Side-chain swaps in a minibinder against a Pseudomonas DUF2635 protein

A proline flanked by two aspartates marked the site on the target, a DUF2635 domain-containing protein from Pseudomonas. Its loop held a second proline, and a nearby helix presented a tyrosine and two arginines. A 94-residue minibinder faced this surface with its second and third helices.

Target sequence: MTKRITVRPAAGRAVPDPDAGDLLPGAGREVPDNAYWRRRLADGDITVETPTKTAKAVNPEEPK

Starting binder: SYERLAKIEMKKAVKKHPKYKKIFKSHYRVFRSLLNLLKSIPSPKERRIKRKRIIKIIKDMHDVMLERIPKKEKEARKSLRKMLRIDVLALLQQ

In silico complex, binder last:
């Protein structure tokens, strides 16, 4: 799998998500770091968010 | 109108190439959302600026979706390219 980044639309921007077949929600979404999304960033259509980590995020998931 | 033709062409593409129906439907759904956004802009100056951006974005999205159809599937790729042409014409008339 390619690297993934978390992105949000810039204020007032409608940004298509080609994988989901919708517009990127205001709360944002994790998307692949590909040429399409890099172009959206370069054009000022999105912002890339730094991953947020909590103490619970470092615990292994229970498989059941 | 080109807006009406866009839906007709999507439905034709889905019927002709059902293997790629998700691609055709997603392409149309995003176009529809962007067209509706453009229609909601009352200022001619703002609409003109937003139209240019929307056309660039839908062309970028189209290129990604087109690459998901193997190059040997020439008729399915042709259907998707025809959808883009009609979508752009519909956007230009707003």
């Amino acid at each position: 799998m390619t690297k993934r980044i978390t992105v949000r639309p810039a204020a007032g921007r409608a940004v298509p998500d080609p994988d989901a077949g919708d517009l990127l929600p205001g709360a944002g979404r994790e998307v692949p770091d590909n040429a399409y999304w890099r172009r959206r960033l370069a054009d000022g259509d999105i912002t890339v968010e730094t991953p947020t980590k909590t103490a619970k995020a470092v615990n292994p998931e229970e498989p059941k | 109108s080109y807006e009406r033709l866009a839906k007709i062409e999507m439905k034709k593409a889905v019927k002709k190439h059902p293997k790629y129906k998700k691609i055709f439907k997603s392409h149309y759904r995003v176009f529809r959302s962007l067209l509706n956004l453009l229609k909601s802009i009352p200022s001619p100056k703002e609409r003109r600026i937003k139209r240019k951006r929307i056309i660039k974005i839908i062309k970028d999205m189209h290129d990604v979706m087109l690459e998901r159809i193997p190059k040997k599937e020439k008729e399915a790729r042709k259907s998707l390219r025809k959808m883009l042409r009609i979508d752009v014409l519909a956007l230009l008339q707003q």

All structures and outcomes described here came from computation, and none was measured in an experiment. Each trial made one swap in the baseline, meaning the best design up to that point, and only an improvement was carried forward.

1. M61Q replaced a helix 3 methionine that rested against target P18. Compared with the baseline, it was predicted to reduce affinity sharply. The complex could not be modelled with confidence, so no contacts explained the loss, although a polar amide plausibly made a poor partner for the nonpolar proline ring.

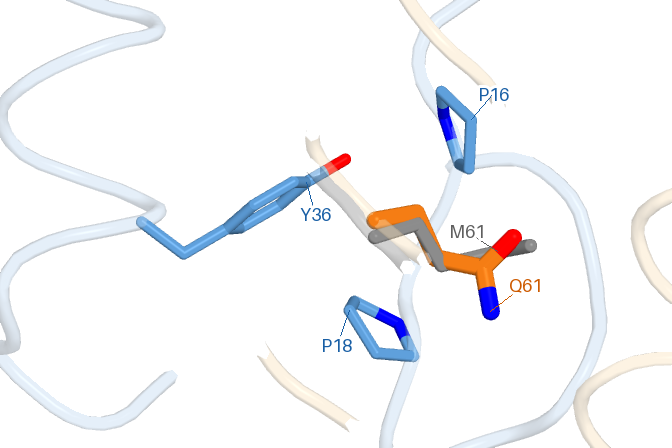
M61Q with target P16, P18 and Y36; close-ups show the old side chain in gray, the new one in orange and target residues in blue. In every panel, a dashed line is a polar contact in that particular model; only those that persist from model to model count as bonds in the text.

2. R29T shortened a helix 2 residue that hydrogen-bonded to the backbone of target G21. The binder bearing it was predicted to perform like the baseline. Threonine only grazed G21, which suggested that the hydrogen bond contributed little.

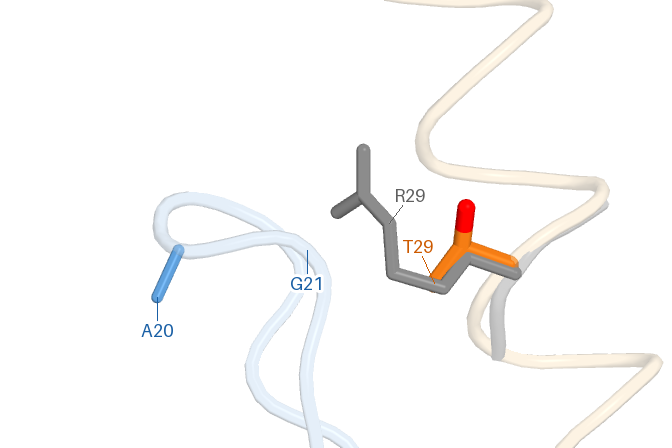
R29T with target A20 and G21.

3. M10A trimmed a helix 1 methionine that had no lasting contact with the target. With alanine present, the binder's hold was expected to stay the same. Alanine made no steady contact either, consistent with a position outside the interface.

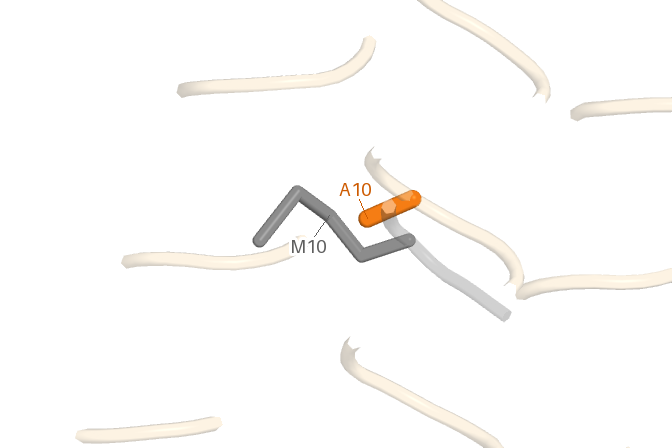
M10A, with no target residue near enough to draw.

4. S26T added a methyl group to a helix 2 serine that brushed target G21. The swap was predicted to preserve affinity. Threonine lightly touched target P18 and G21, while binder M65 lost its packing against P18, apparently at little net cost.

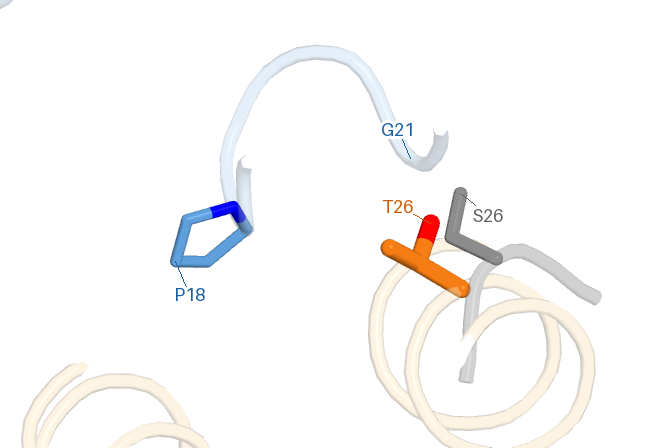
S26T with target P18 and G21.

5. D60F replaced a helix 3 aspartate that lay against target Y36, R39 and R40, formed salt bridges with both arginines and sat near the like charge of D43. In the prediction, this binder fell far short of the baseline. No reliable arrangement emerged, possibly because phenylalanine both removed the charge pairing and added bulk.

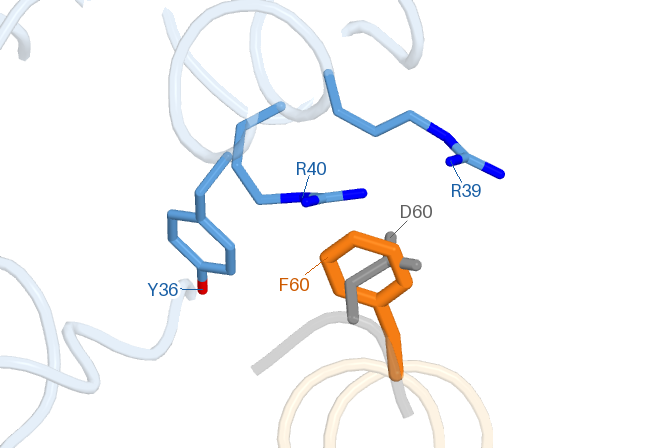
D60F with target Y36, R39 and R40.

6. D60L put leucine in place of the same arginine-bridging aspartate. With it, the binder's hold was expected to loosen. The binder shifted, leucine packed only against target R39, and binder K56 lost its salt bridge to target D43. Binder M61 gained contact with target P16, but this apparently could not repay the lost charge pairs.

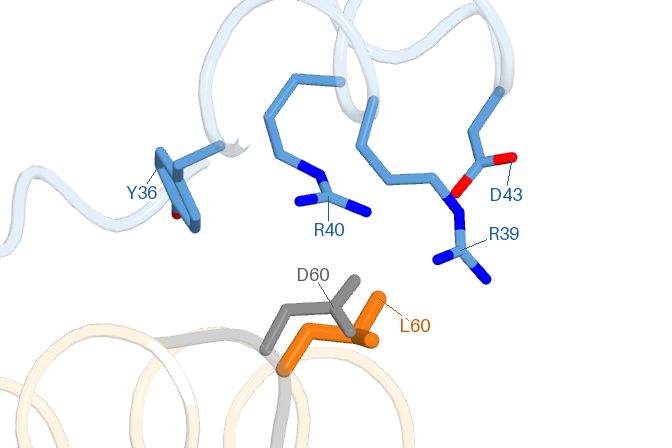
D60L with target Y36, R39, R40 and D43.

7. M61R introduced a positive charge where methionine met target P18. It was predicted to reduce affinity greatly. Arginine still packed against P18 and also hydrogen-bonded to its backbone, so the contacts alone did not explain the result. Partly burying a charge may have cost more than the bond returned.

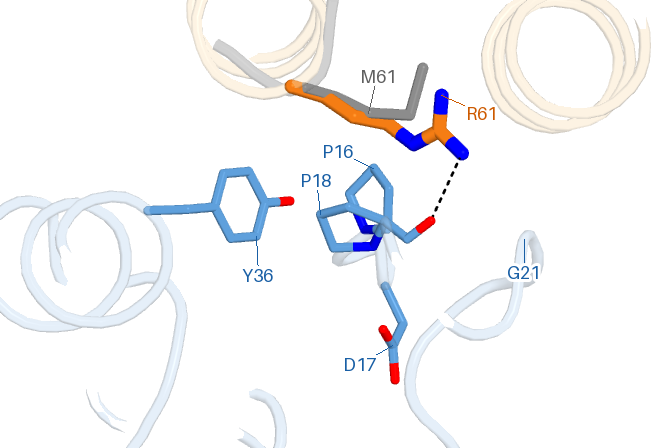
M61R with target P16, D17, P18, G21 and Y36.

8. D60Y exchanged the aspartate paired with target R39 and R40 for tyrosine. The binder bearing it was computed to underperform the baseline by a wide margin, and its placement on the target was uncertain. A hydroxyl on a large neutral ring was probably no substitute for a compact carboxylate.

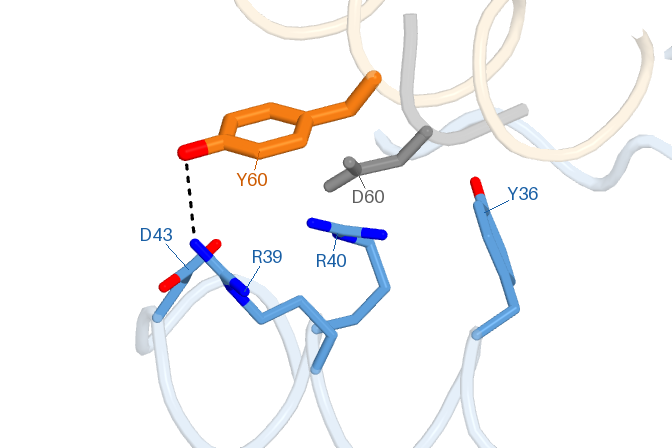
D60Y with target Y36, R39, R40 and D43.

9. L37M altered a helix 2 leucine that just reached target A14. With methionine there, the modelled grip held steady. The longer side chain settled against A14, but contact with so small a residue presumably added little.

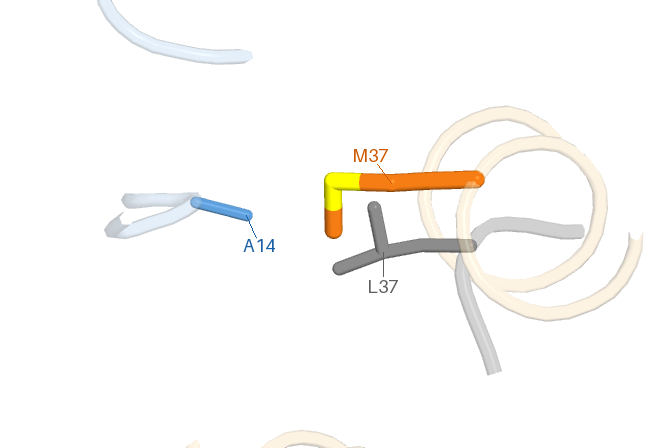
L37M with target A14.

10. R53A removed a helix 3 arginine that leaned on the like-charged target R13, hydrogen-bonded to the A14 backbone and formed a salt bridge with D45. Predicted affinity was preserved. Alanine kept none of these contacts, but binder I57, M61 and R68 gained packing against target V15, P16 and P18, respectively. Those gains and relief from repulsion may have balanced the losses.

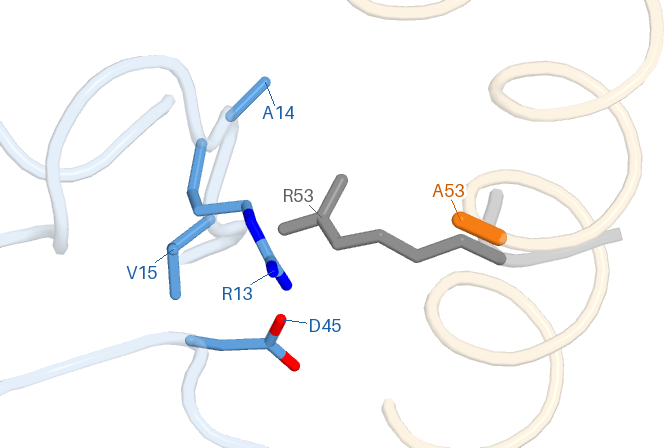
R53A with target R13, A14, V15 and D45.

11. R68L replaced a helix 3 arginine that hydrogen-bonded to the backbone of target P18 and formed a salt bridge with D19. This binder was predicted to underperform the baseline. Leucine made no steady contact, probably because it lacked both the reach and the charge to engage D19.

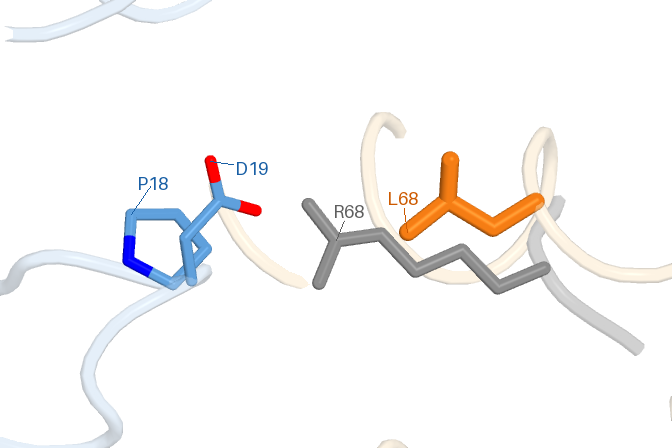
R68L with target P18 and D19.

12. M61I put a branched hydrophobic residue in place of the methionine on target P18. With isoleucine present, the hold was expected to weaken. It touched target P16, P18 and Y36, so more contacts did not mean a better design. The flexible, unbranched methionine may have fitted this surface with less strain.

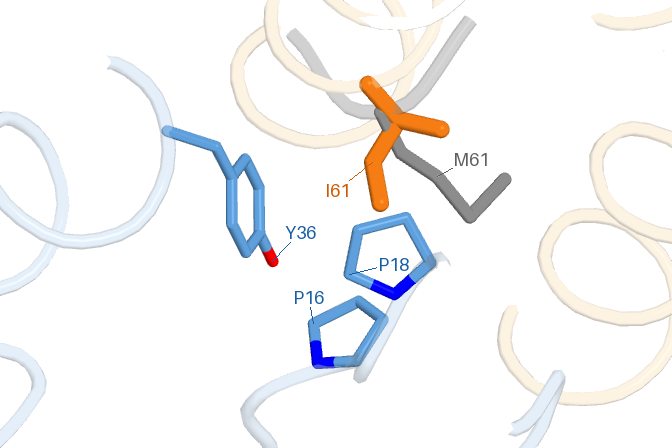
M61I with target P16, P18 and Y36.

13. I58F enlarged a helix 3 residue that made no steady target contact. The swap was predicted to enhance affinity and became part of the baseline. Phenylalanine also stayed clear of the target, but binder M61 gained packing against target P16. The benefit was probably indirect, perhaps through packing within the binder, since that contact had also appeared in variants that did not improve.

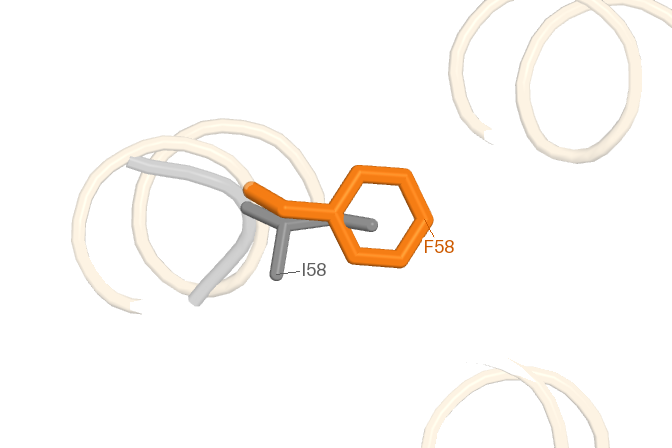
I58F, with no target residue near enough to draw.

14. R68N, made in the baseline now carrying F58, replaced the arginine that engaged target P18 and D19. The resulting binder trailed the baseline in the prediction. Asparagine found no steady partner, suggesting that polarity alone was insufficient. Binder S26 gained a hydrogen bond to the target P18 backbone, while binder R29 lost its bond to target G21 and binder V64 its packing against P18.

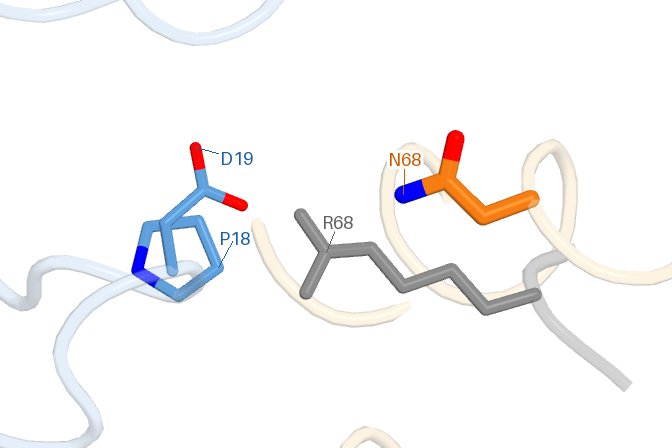
R68N with target P18 and D19.

15. I57N placed an amide where a helix 3 isoleucine lay against target P16 and R40. With it, the hold was expected to tighten, and the swap joined I58F in the baseline. Asparagine kept both contacts and hydrogen-bonded to target R40 and D45, while binder K56 gained a salt bridge to D45. A compact polar residue likely suited these charged surroundings better than a hydrocarbon.

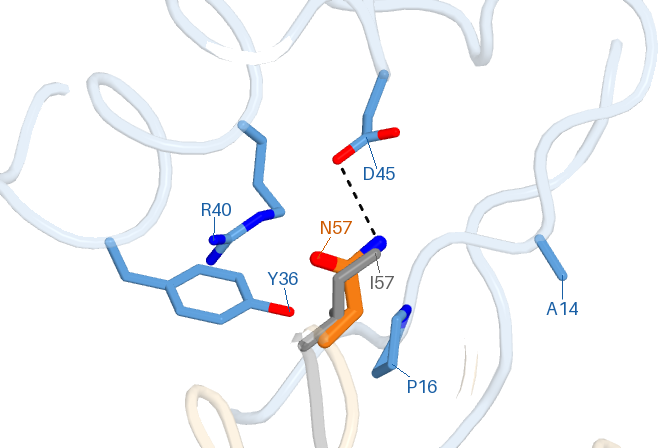
I57N with target A14, P16, Y36, R40 and D45.

16. R29Y substituted an aromatic ring for the arginine bonded to the backbone of target G21. Against the updated baseline, it was predicted to preserve affinity. Tyrosine, like threonine, only skimmed G21, again implying a tolerant position.

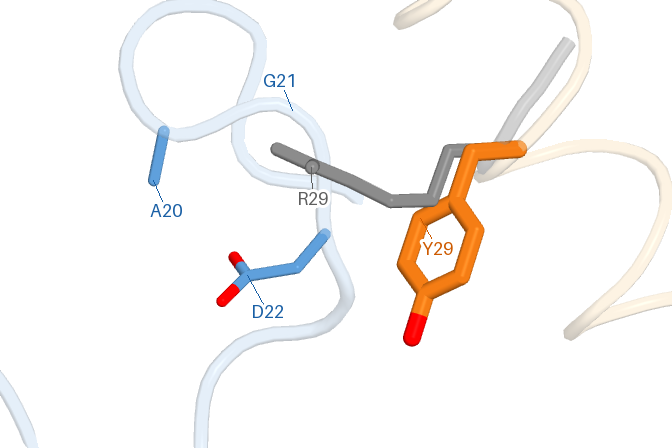
R29Y with target A20, G21 and D22.

17. N57S shortened the asparagine that packed against target P16 and R40 and hydrogen-bonded to R40 and D45. This binder was computed to match the baseline, which retained asparagine. Serine kept the packing without the hydrogen bonds, and binder K56 traded its salt bridge with target D45 for packing against D43. Small size and polarity therefore seemed more important than those particular bonds.

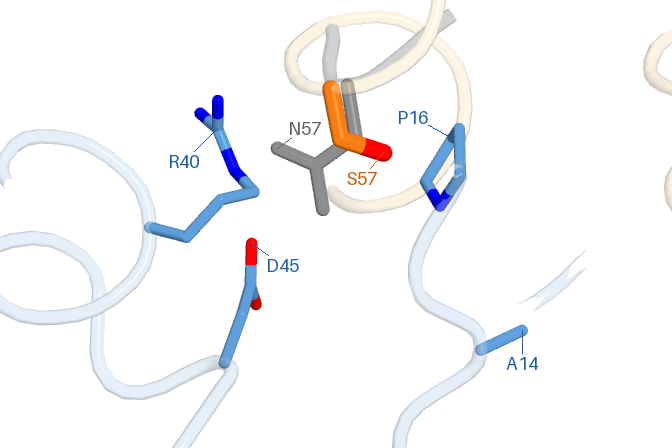
N57S with target A14, P16, R40 and D45.

18. R68K exchanged the arginine on target P18 and D19 for lysine. The binder's grip was expected to hold, and arginine stayed in the baseline. Lysine lost the backbone hydrogen bond but kept the salt bridge to D19. Set beside leucine and asparagine, it pointed to a long, positively charged side chain as the requirement.

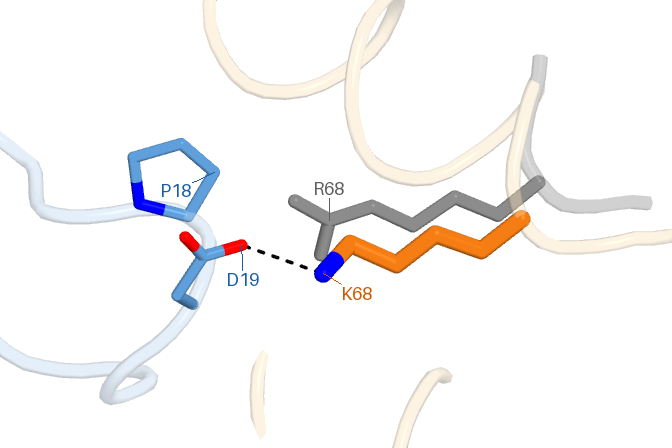
R68K with target P18 and D19.

19. V30N replaced a helix 2 valine nestled against target P16, G21 and D22. It was predicted to reduce affinity. Asparagine lost the G21 contact and hydrogen-bonded to the backbone of target D17. Binder S26 gained a bond to target P18 and binder L34 met target P16, but binder V64 lost its packing against P18 and binder R68 its bond to that residue's backbone. The amide may have disturbed the fit along the loop.

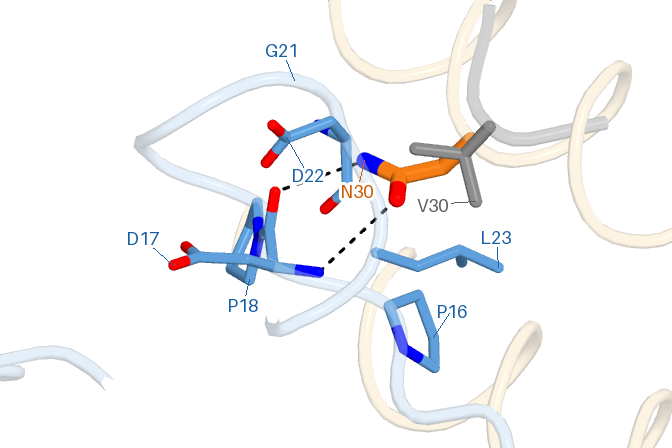
V30N with target P16, D17, P18, G21, D22 and L23.

The best design overall carried I58F and I57N. It was predicted to be far better than the starting binder, and its interface was modelled with confidence.

Final binder: SYERLAKIEMKKAVKKHPKYKKIFKSHYRVFRSLLNLLKSIPSPKERRIKRKRIIKNFKDMHDVMLERIPKKEKEARKSLRKMLRIDVLALLQQ

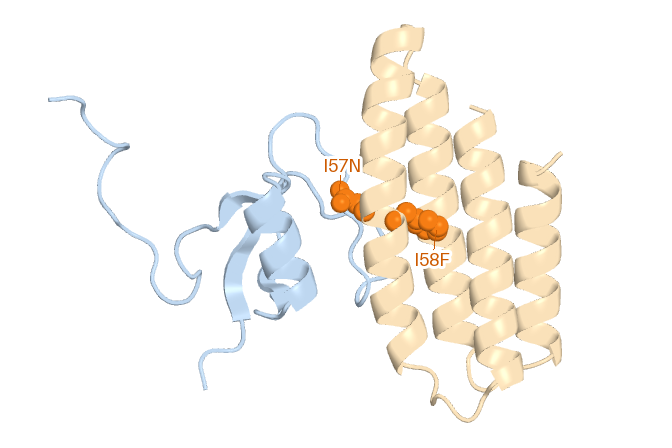
The final complex, with the target in pale blue, the binder in pale orange and the side chains that differ from the start as orange spheres.

For this target, the predictions favored nonpolar cover for the loop prolines, flanked by matched charges. Binder V30 and M61 covered target P16 and P18, with V64 and M65 also resting on P18. Position 30 preferred valine to asparagine, and position 61 preferred methionine to the polar, charged and branched alternatives tried. The charge pairs that appeared to matter most joined binder D60 to target R39 and R40, and an arginine or lysine at binder position 68 to target D19. Every neutral replacement tried at these two positions was unfavorable, especially an aromatic ring at 60.

The predictions also favored a small polar residue, asparagine or serine, at binder position 57 beside target R40 and D45, and phenylalanine at 58, away from direct contact. Binder positions 10, 26, 29, 37 and 53 tolerated the swaps tried. The changes to avoid were those that gave up a central charge pair or altered the nonpolar fit over the prolines, even when they added a hydrogen bond or further packing.